# Side-chain changes in a minibinder against a flavin reductase like domain-containing protein

The target was a flavin reductase like domain-containing protein.

Target sequence: MDIQWGSEGAHKFTTNVGLITSNGPHGDNIMAAEWTHQISYSPGLIMVNIGFDKATEENIKAGKEFGVSLAAEDQNVVSSVAGGSSGREVDKIAVLKELGVEFYKGKKINALMVKGAAMNVECRLVEAIKLGDHMAFVGEAVEIEVHDKNAVLYHAGRYHKIGEPVQKPDDAERESIKNLVEKHRK

Starting binder sequence: SQRVRVLRKDGKEISEIEFDPNGEEVELVVEIGDNKLDVGVIVWENNGKRFIIVLIYVNDEEVDVFAARLNETQEATVEAGDDEIVVKIEPLD

Predicted structure:
């Protein structure tokens, strides 16, 4: 069975938003990818899931590298422009620059990185895997910049800030759990 | 102050809301047949440049975004089902 975009089931997922930058046959390009995930500590691996026939897919296949900028809580507009359906012929980098967004050239890759993101990771492509209706690009981190900002959350078609932490178990609950864990130790 | 209007293709106004660039963000929600049109209006400032950003959603999915300078008229046309809808920002008279 399918889990369609915009369905009740799909709306239960909460993600960050990766601003995916690349350079290739389409020049410098940017798109928004909600399906951007860390998948390995050592080596550091980031996976981005890109729909077929996107300019980003073609750029990554050709250039074998991409940038990942985790959109910050104040970058929802950047994500909206990057993910817009205005067509493959729109120079979204130029649009964003006119909106006052700044970029820098990657230190290790031939692509731009977004200034002001929560985290910037420059990636070398190590694997491209067809998974259903998306191409999963796995990149090894070759450069990272981390900033004191929260990434924006995406949930059910909307951008959100991180809310209040949920309450921890109290001491009695923690002790009870500890005892049950010991009881079932193999 | 400015206003955001939702118009049918023939120019008939469906809804409007006033927007103060120095005030809070606004949201205009309109039902068009079985479809929900949601229009968010915010001020975006980066690196000394200030814009009004209009975000357009149909059935909770973003379908377009456009920018205008303060007191500039701008518009976009979107589809809501079989209807073509114009979302327009303009100065108040």

All structures and binding effects were computed with a model rather than measured.

## Step 1: D to R at position 60

Binder loop residue D60 formed a salt bridge with target R158. The predicted verdict on arginine was destabilizing for binding. No reliable pose emerged, plausibly because like charges now faced each other. The parent was kept.

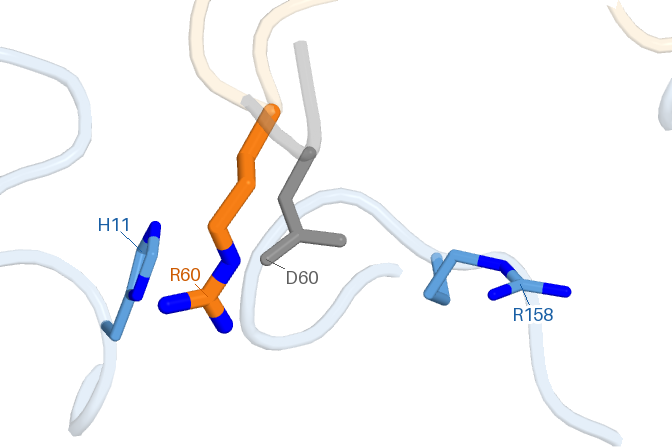
D to R at position 60, with the old side chain gray, the new one orange, and target H11 and R158 blue. Each close-up shows one of several predicted models, with close polar atoms joined by dashes; the text counts only contacts that most of the models share.

## Step 2: N to R at position 47

Binder loop residue N47 hydrogen-bonded to target E102. For this change, predicted binding was lower, so the parent stayed. The complex was too uncertain to explain why a positive charge near E102 did not help.

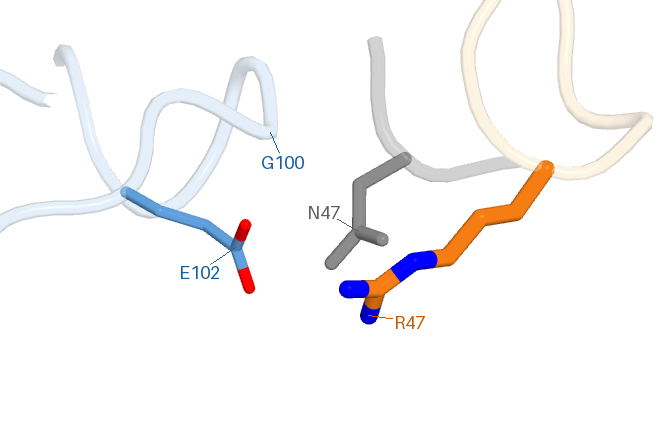
N to R at position 47, laid onto the parent's pose, with target G100 and E102.

## Step 3: I to A at position 42, I to L at 53, E to R at 61

Binder I42 grazed target N76 and V77, I53 rested against V77, and E61 hydrogen-bonded to target W5. Calculations indicated that these changes together disfavored complex formation, and they were dropped. The binder could not be placed reliably, and no single change could be blamed.

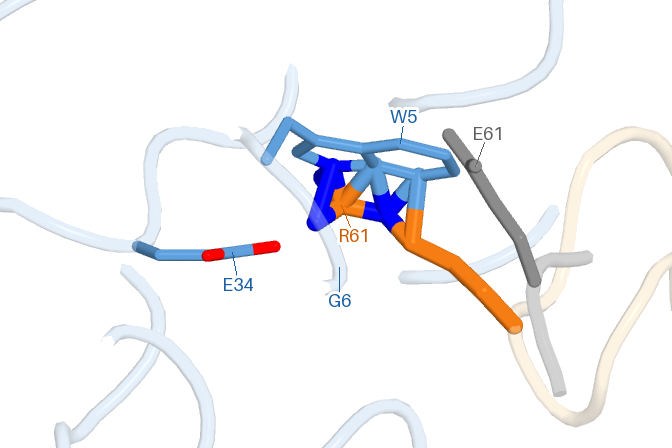
E to R at position 61, with target W5, G6 and E34.

## Step 4: E to D at position 27

E27, on binder strand 3, formed a salt bridge with target R158. Given aspartate, the binder was expected to bind about the same, and the parent stayed. The shorter side chain lost the bridge, suggesting it was dispensable, perhaps because binder D38 and D60 also paired with R158.

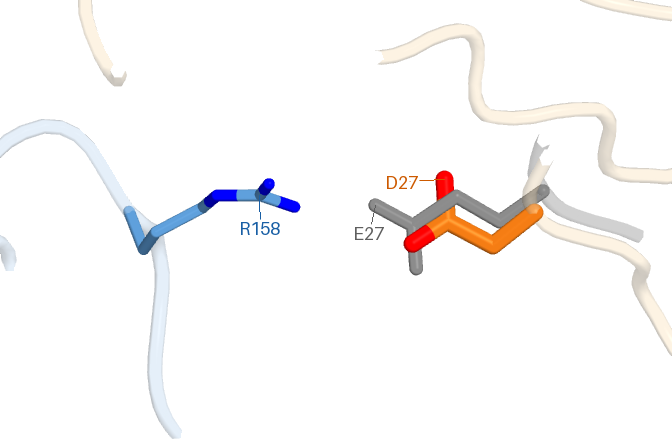
E to D at position 27, with target R158.

## Step 5: I to L at position 32, I to M at 42, E to M at 61

Binder I32 had no lasting target contact, I42 brushed N76 and V77, and E61 hydrogen-bonded to W5. The computed outcome was a gain in binding, making this the parent. Contacts at 32 and 42 were unchanged, while M61 lay against target W5, G6 and H11. That packing probably helped, though it was not tested alone.

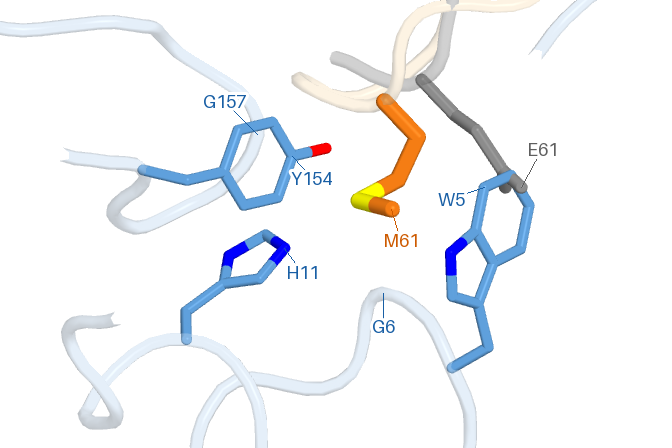
E to M at position 61, with target W5, G6 and H11.

## Step 6: W to K at position 44

W44, on binder strand 4, nestled against target V77, V78 and L99. The modelled verdict on lysine was strongly destabilizing for binding, and the parent stayed. No dependable pose remained, presumably because a charged, flexible chain could not replace a broad ring on this hydrophobic patch.

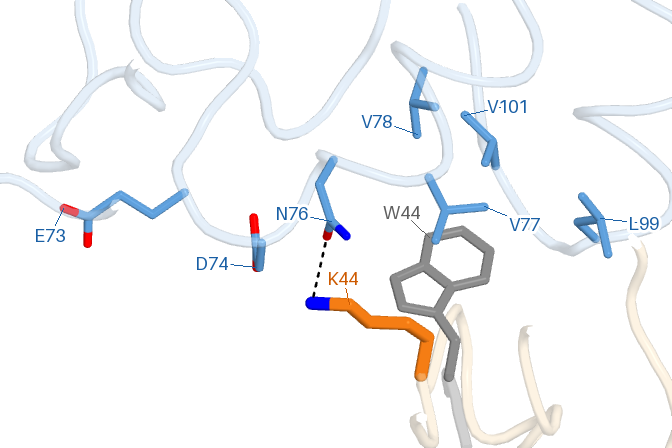
W to K at position 44, with target V77, V78 and L99.

## Step 7: M to R at position 61, R to K at 69

Binder M61 touched target W5, G6 and H11, while loop residue R69 had no regular target partner. For this pair, predicted binding was steady, and the parent stayed. R61 still leaned on W5, and K69 remained unengaged. Arginine's long side chain may have partly stood in for methionine.

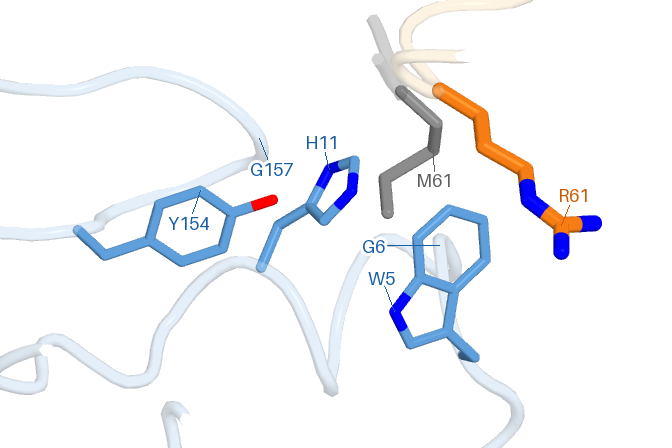
M to R at position 61, with target W5, G6 and H11.

## Step 8: I to Q at position 53

I53, on binder strand 5, sat against target V77. Calculations indicated that glutamine strongly disfavored complex formation, so it was discarded. The pose was uncertain, but a polar amide probably suited the nonpolar valine surface poorly.

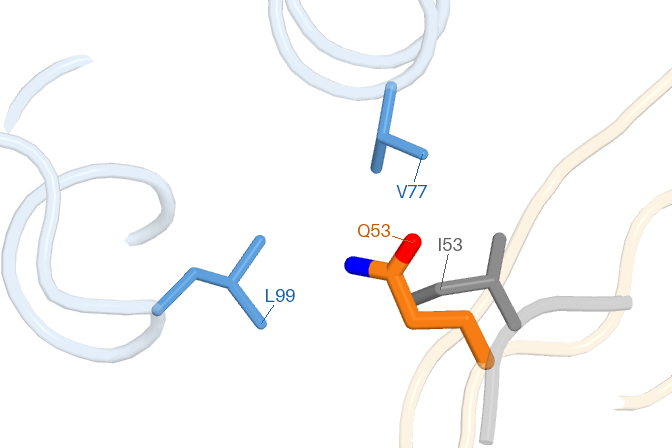
I to Q at position 53, with target V77 and L99.

## Step 9: I to F at position 53

The parent's I53 contacted target V77. Given phenylalanine, the binder was expected to bind worse, so isoleucine stayed. The ring reached target V77, V81 and L99, but packing was lost between binder N47 and target G100, and between binder E62 and target S80. Its bulk may have disturbed the surrounding fit.

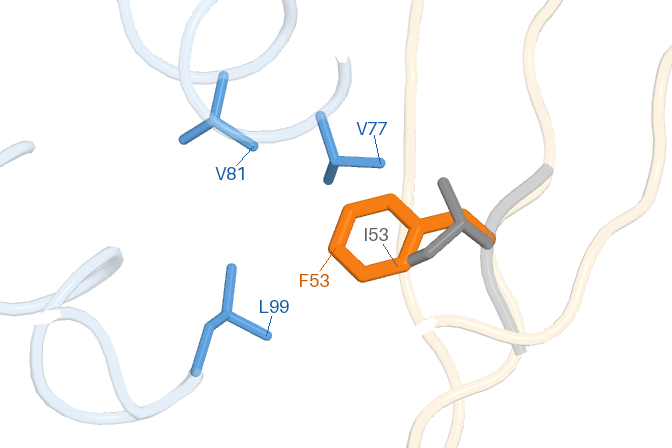
I to F at position 53, with target V77, V81 and L99.

## Step 10: L to M at position 55, Y to F at 57

Binder L55 skimmed target S80, and Y57 lay against R158. The predicted outcome was no real change in binding, and the parent stayed. M55 met target V77 and F57 retained R158, while binder N47 lost its packing against target G100. The tyrosine hydroxyl seemed to matter little.

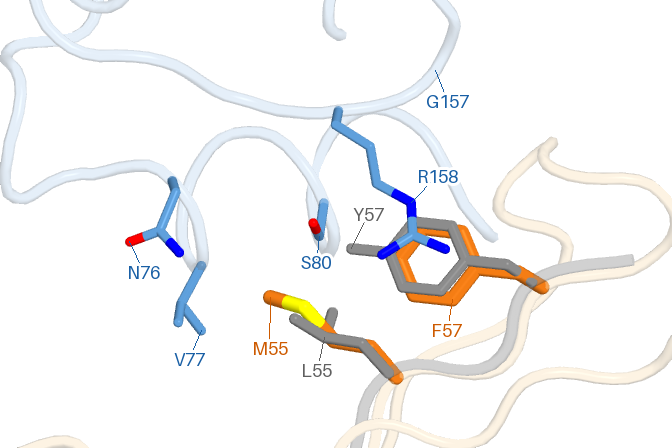
L to M at position 55 and Y to F at 57, with target V77, S80 and R158.

## Step 11: K to E at position 9, K to D at 12, M to G at 61

Binder loop residues K9 and K12 made no persistent target contact, whereas M61 touched W5, G6 and H11. The computed verdict was destabilizing for binding, and the set was dropped. None of the new residues engaged the target consistently. Lost methionine packing was the likeliest cause, though the charge reversals could have contributed.

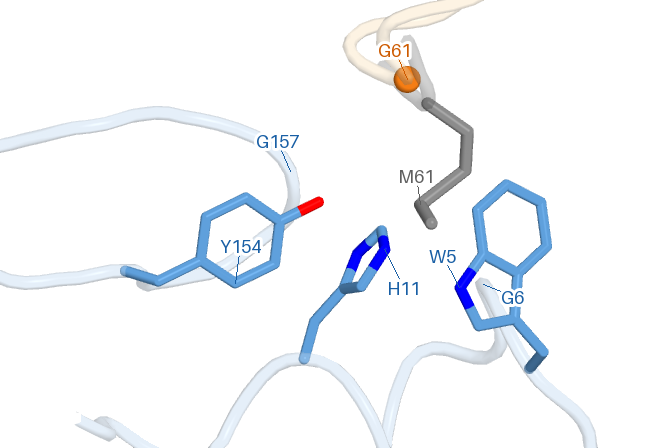
M to G at position 61, with target W5, G6 and H11.

## Step 12: L to W at position 55

L55, on binder strand 5, only grazed target S80. For tryptophan, predicted binding was higher, and this became the parent. W55 covered target N76 and V77 and hydrogen-bonded to S80, probably filling space that leucine and methionine left open. Binder N46 gained a hydrogen bond to the target's L99 backbone, while binder E62 and V65 lost packing against S80 and V81, respectively.

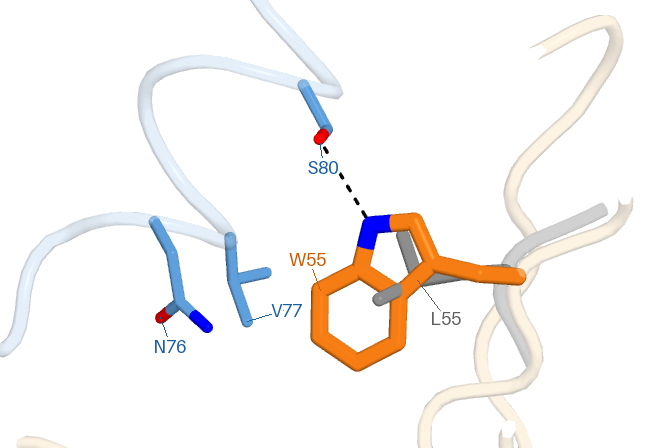
L to W at position 55, with target N76, V77 and S80.

## Step 13: W to F at position 55, L to A at 92

Binder W55 contacted target N76, V77 and S80, while loop residue L92 had no stable target partner. Calculations indicated that the pair favored complex formation, and both were carried forward. F55 rested on S80 without the hydrogen bond, binder V65 regained target V81, and binder N47 settled against target E102. The smaller ring may have seated better, though its effect was not isolated.

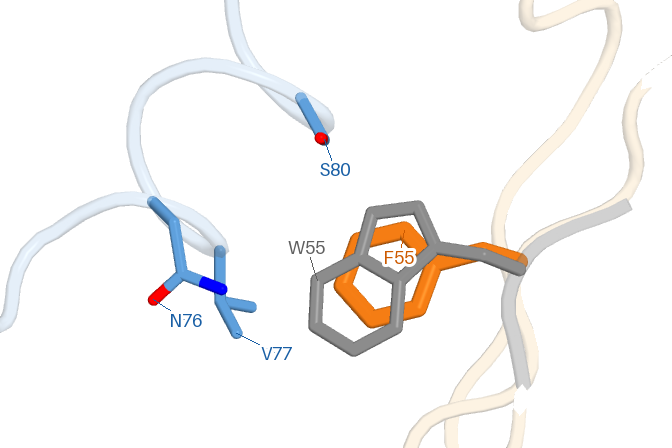
W to F at position 55, with target N76, V77 and S80.

## Step 14: I to V at position 52, I to L at 53, Y to F at 57

Binder I52 had no lasting target contact, I53 touched V77, and Y57 touched R158. Given these changes, the binder was expected to bind far worse, so the parent stayed. The pose shifted: L53 met target L99 instead of V77, and binder E27 and D38 lost their bridges to R158, although F57 still touched it. Suspicion fell on L53, shared with step 3, but it was never tested alone.

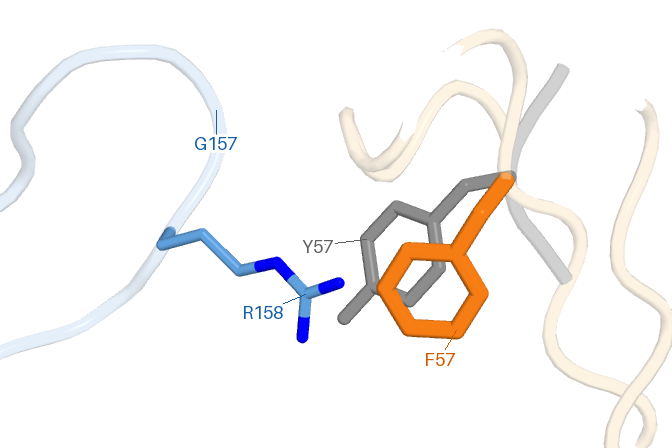
Y to F at position 57, with target G157 and R158.

## Step 15: N to S at position 46

N46, on binder strand 4, hydrogen-bonded to the backbone of target G100. The modelled outcome was a gain in binding, giving a new parent. S46 kept that bond and also fitted against G100. Binder W44 switched its hydrogen bond from the target backbone at D74 to L99, and binder M42 closed on V77. Binder N47 met G100 but lost its hydrogen bond to E102. The smaller serine probably allowed a closer approach to this target loop.

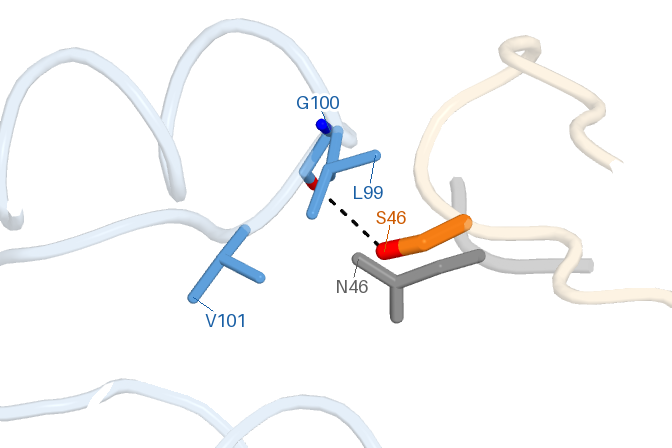
N to S at position 46, with target L99, G100 and V101.

## Step 16: W to K at position 44

Binder W44 now covered target V77, V78 and L99 and hydrogen-bonded to the L99 backbone. The predicted verdict on lysine was strongly destabilizing for binding, and the parent stayed. K44 touched only L99, the binder moved, and its E27 and D38 lost their bridges to target R158. Tryptophan apparently anchored the whole pose.

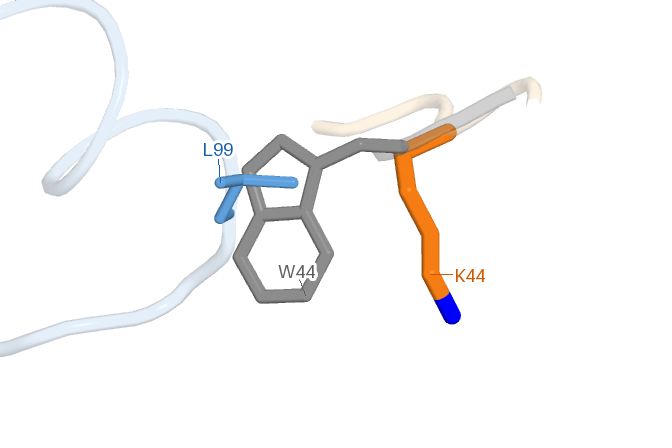
W to K at position 44, with the parent laid onto the new pose and target L99 drawn.

## The resulting design

The best design came from step 15 and was predicted to bind far better than the start, with a confidently modelled interface. It carried L32, M42, S46, F55, M61 and A92.

Final sequence: SQRVRVLRKDGKEISEIEFDPNGEEVELVVELGDNKLDVGVMVWESNGKRFIIVFIYVNDMEVDVFAARLNETQEATVEAGDDEIVVKIEPAD

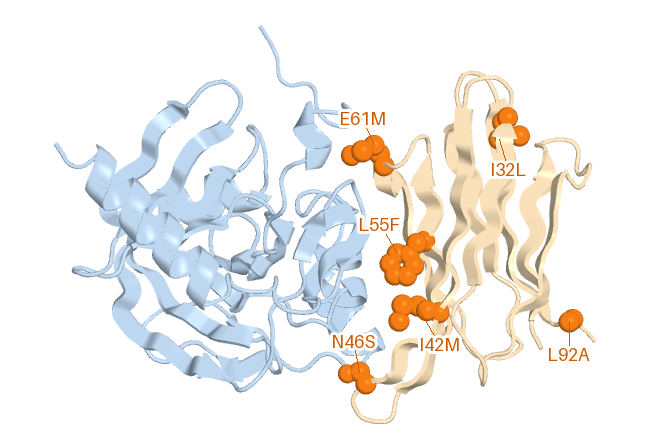
The final complex, with the target pale blue, the binder pale orange, and side chains differing from the start as orange spheres.

## What this target wants from a binder

The predictions favored hydrophobic cover for the target's helical V77, V78 and L99, centered on binder W44 and I53. They also favored an aromatic ring at binder position 55 beside target S80, a small hydrogen-bonding residue at 46 against target G100, and a long side chain such as methionine at 61 against target W5. Target R158 was met by binder Y57 and the acidic E27, D38 and D60, with D60 apparently mattering more than E27.

The predictions disfavored lysine at binder position 44, arginine at 47 or 60, and polar glutamine or bulky phenylalanine at 53. Leucine at 53 and glycine at 61 also looked unfavorable, though both were tried only alongside other changes.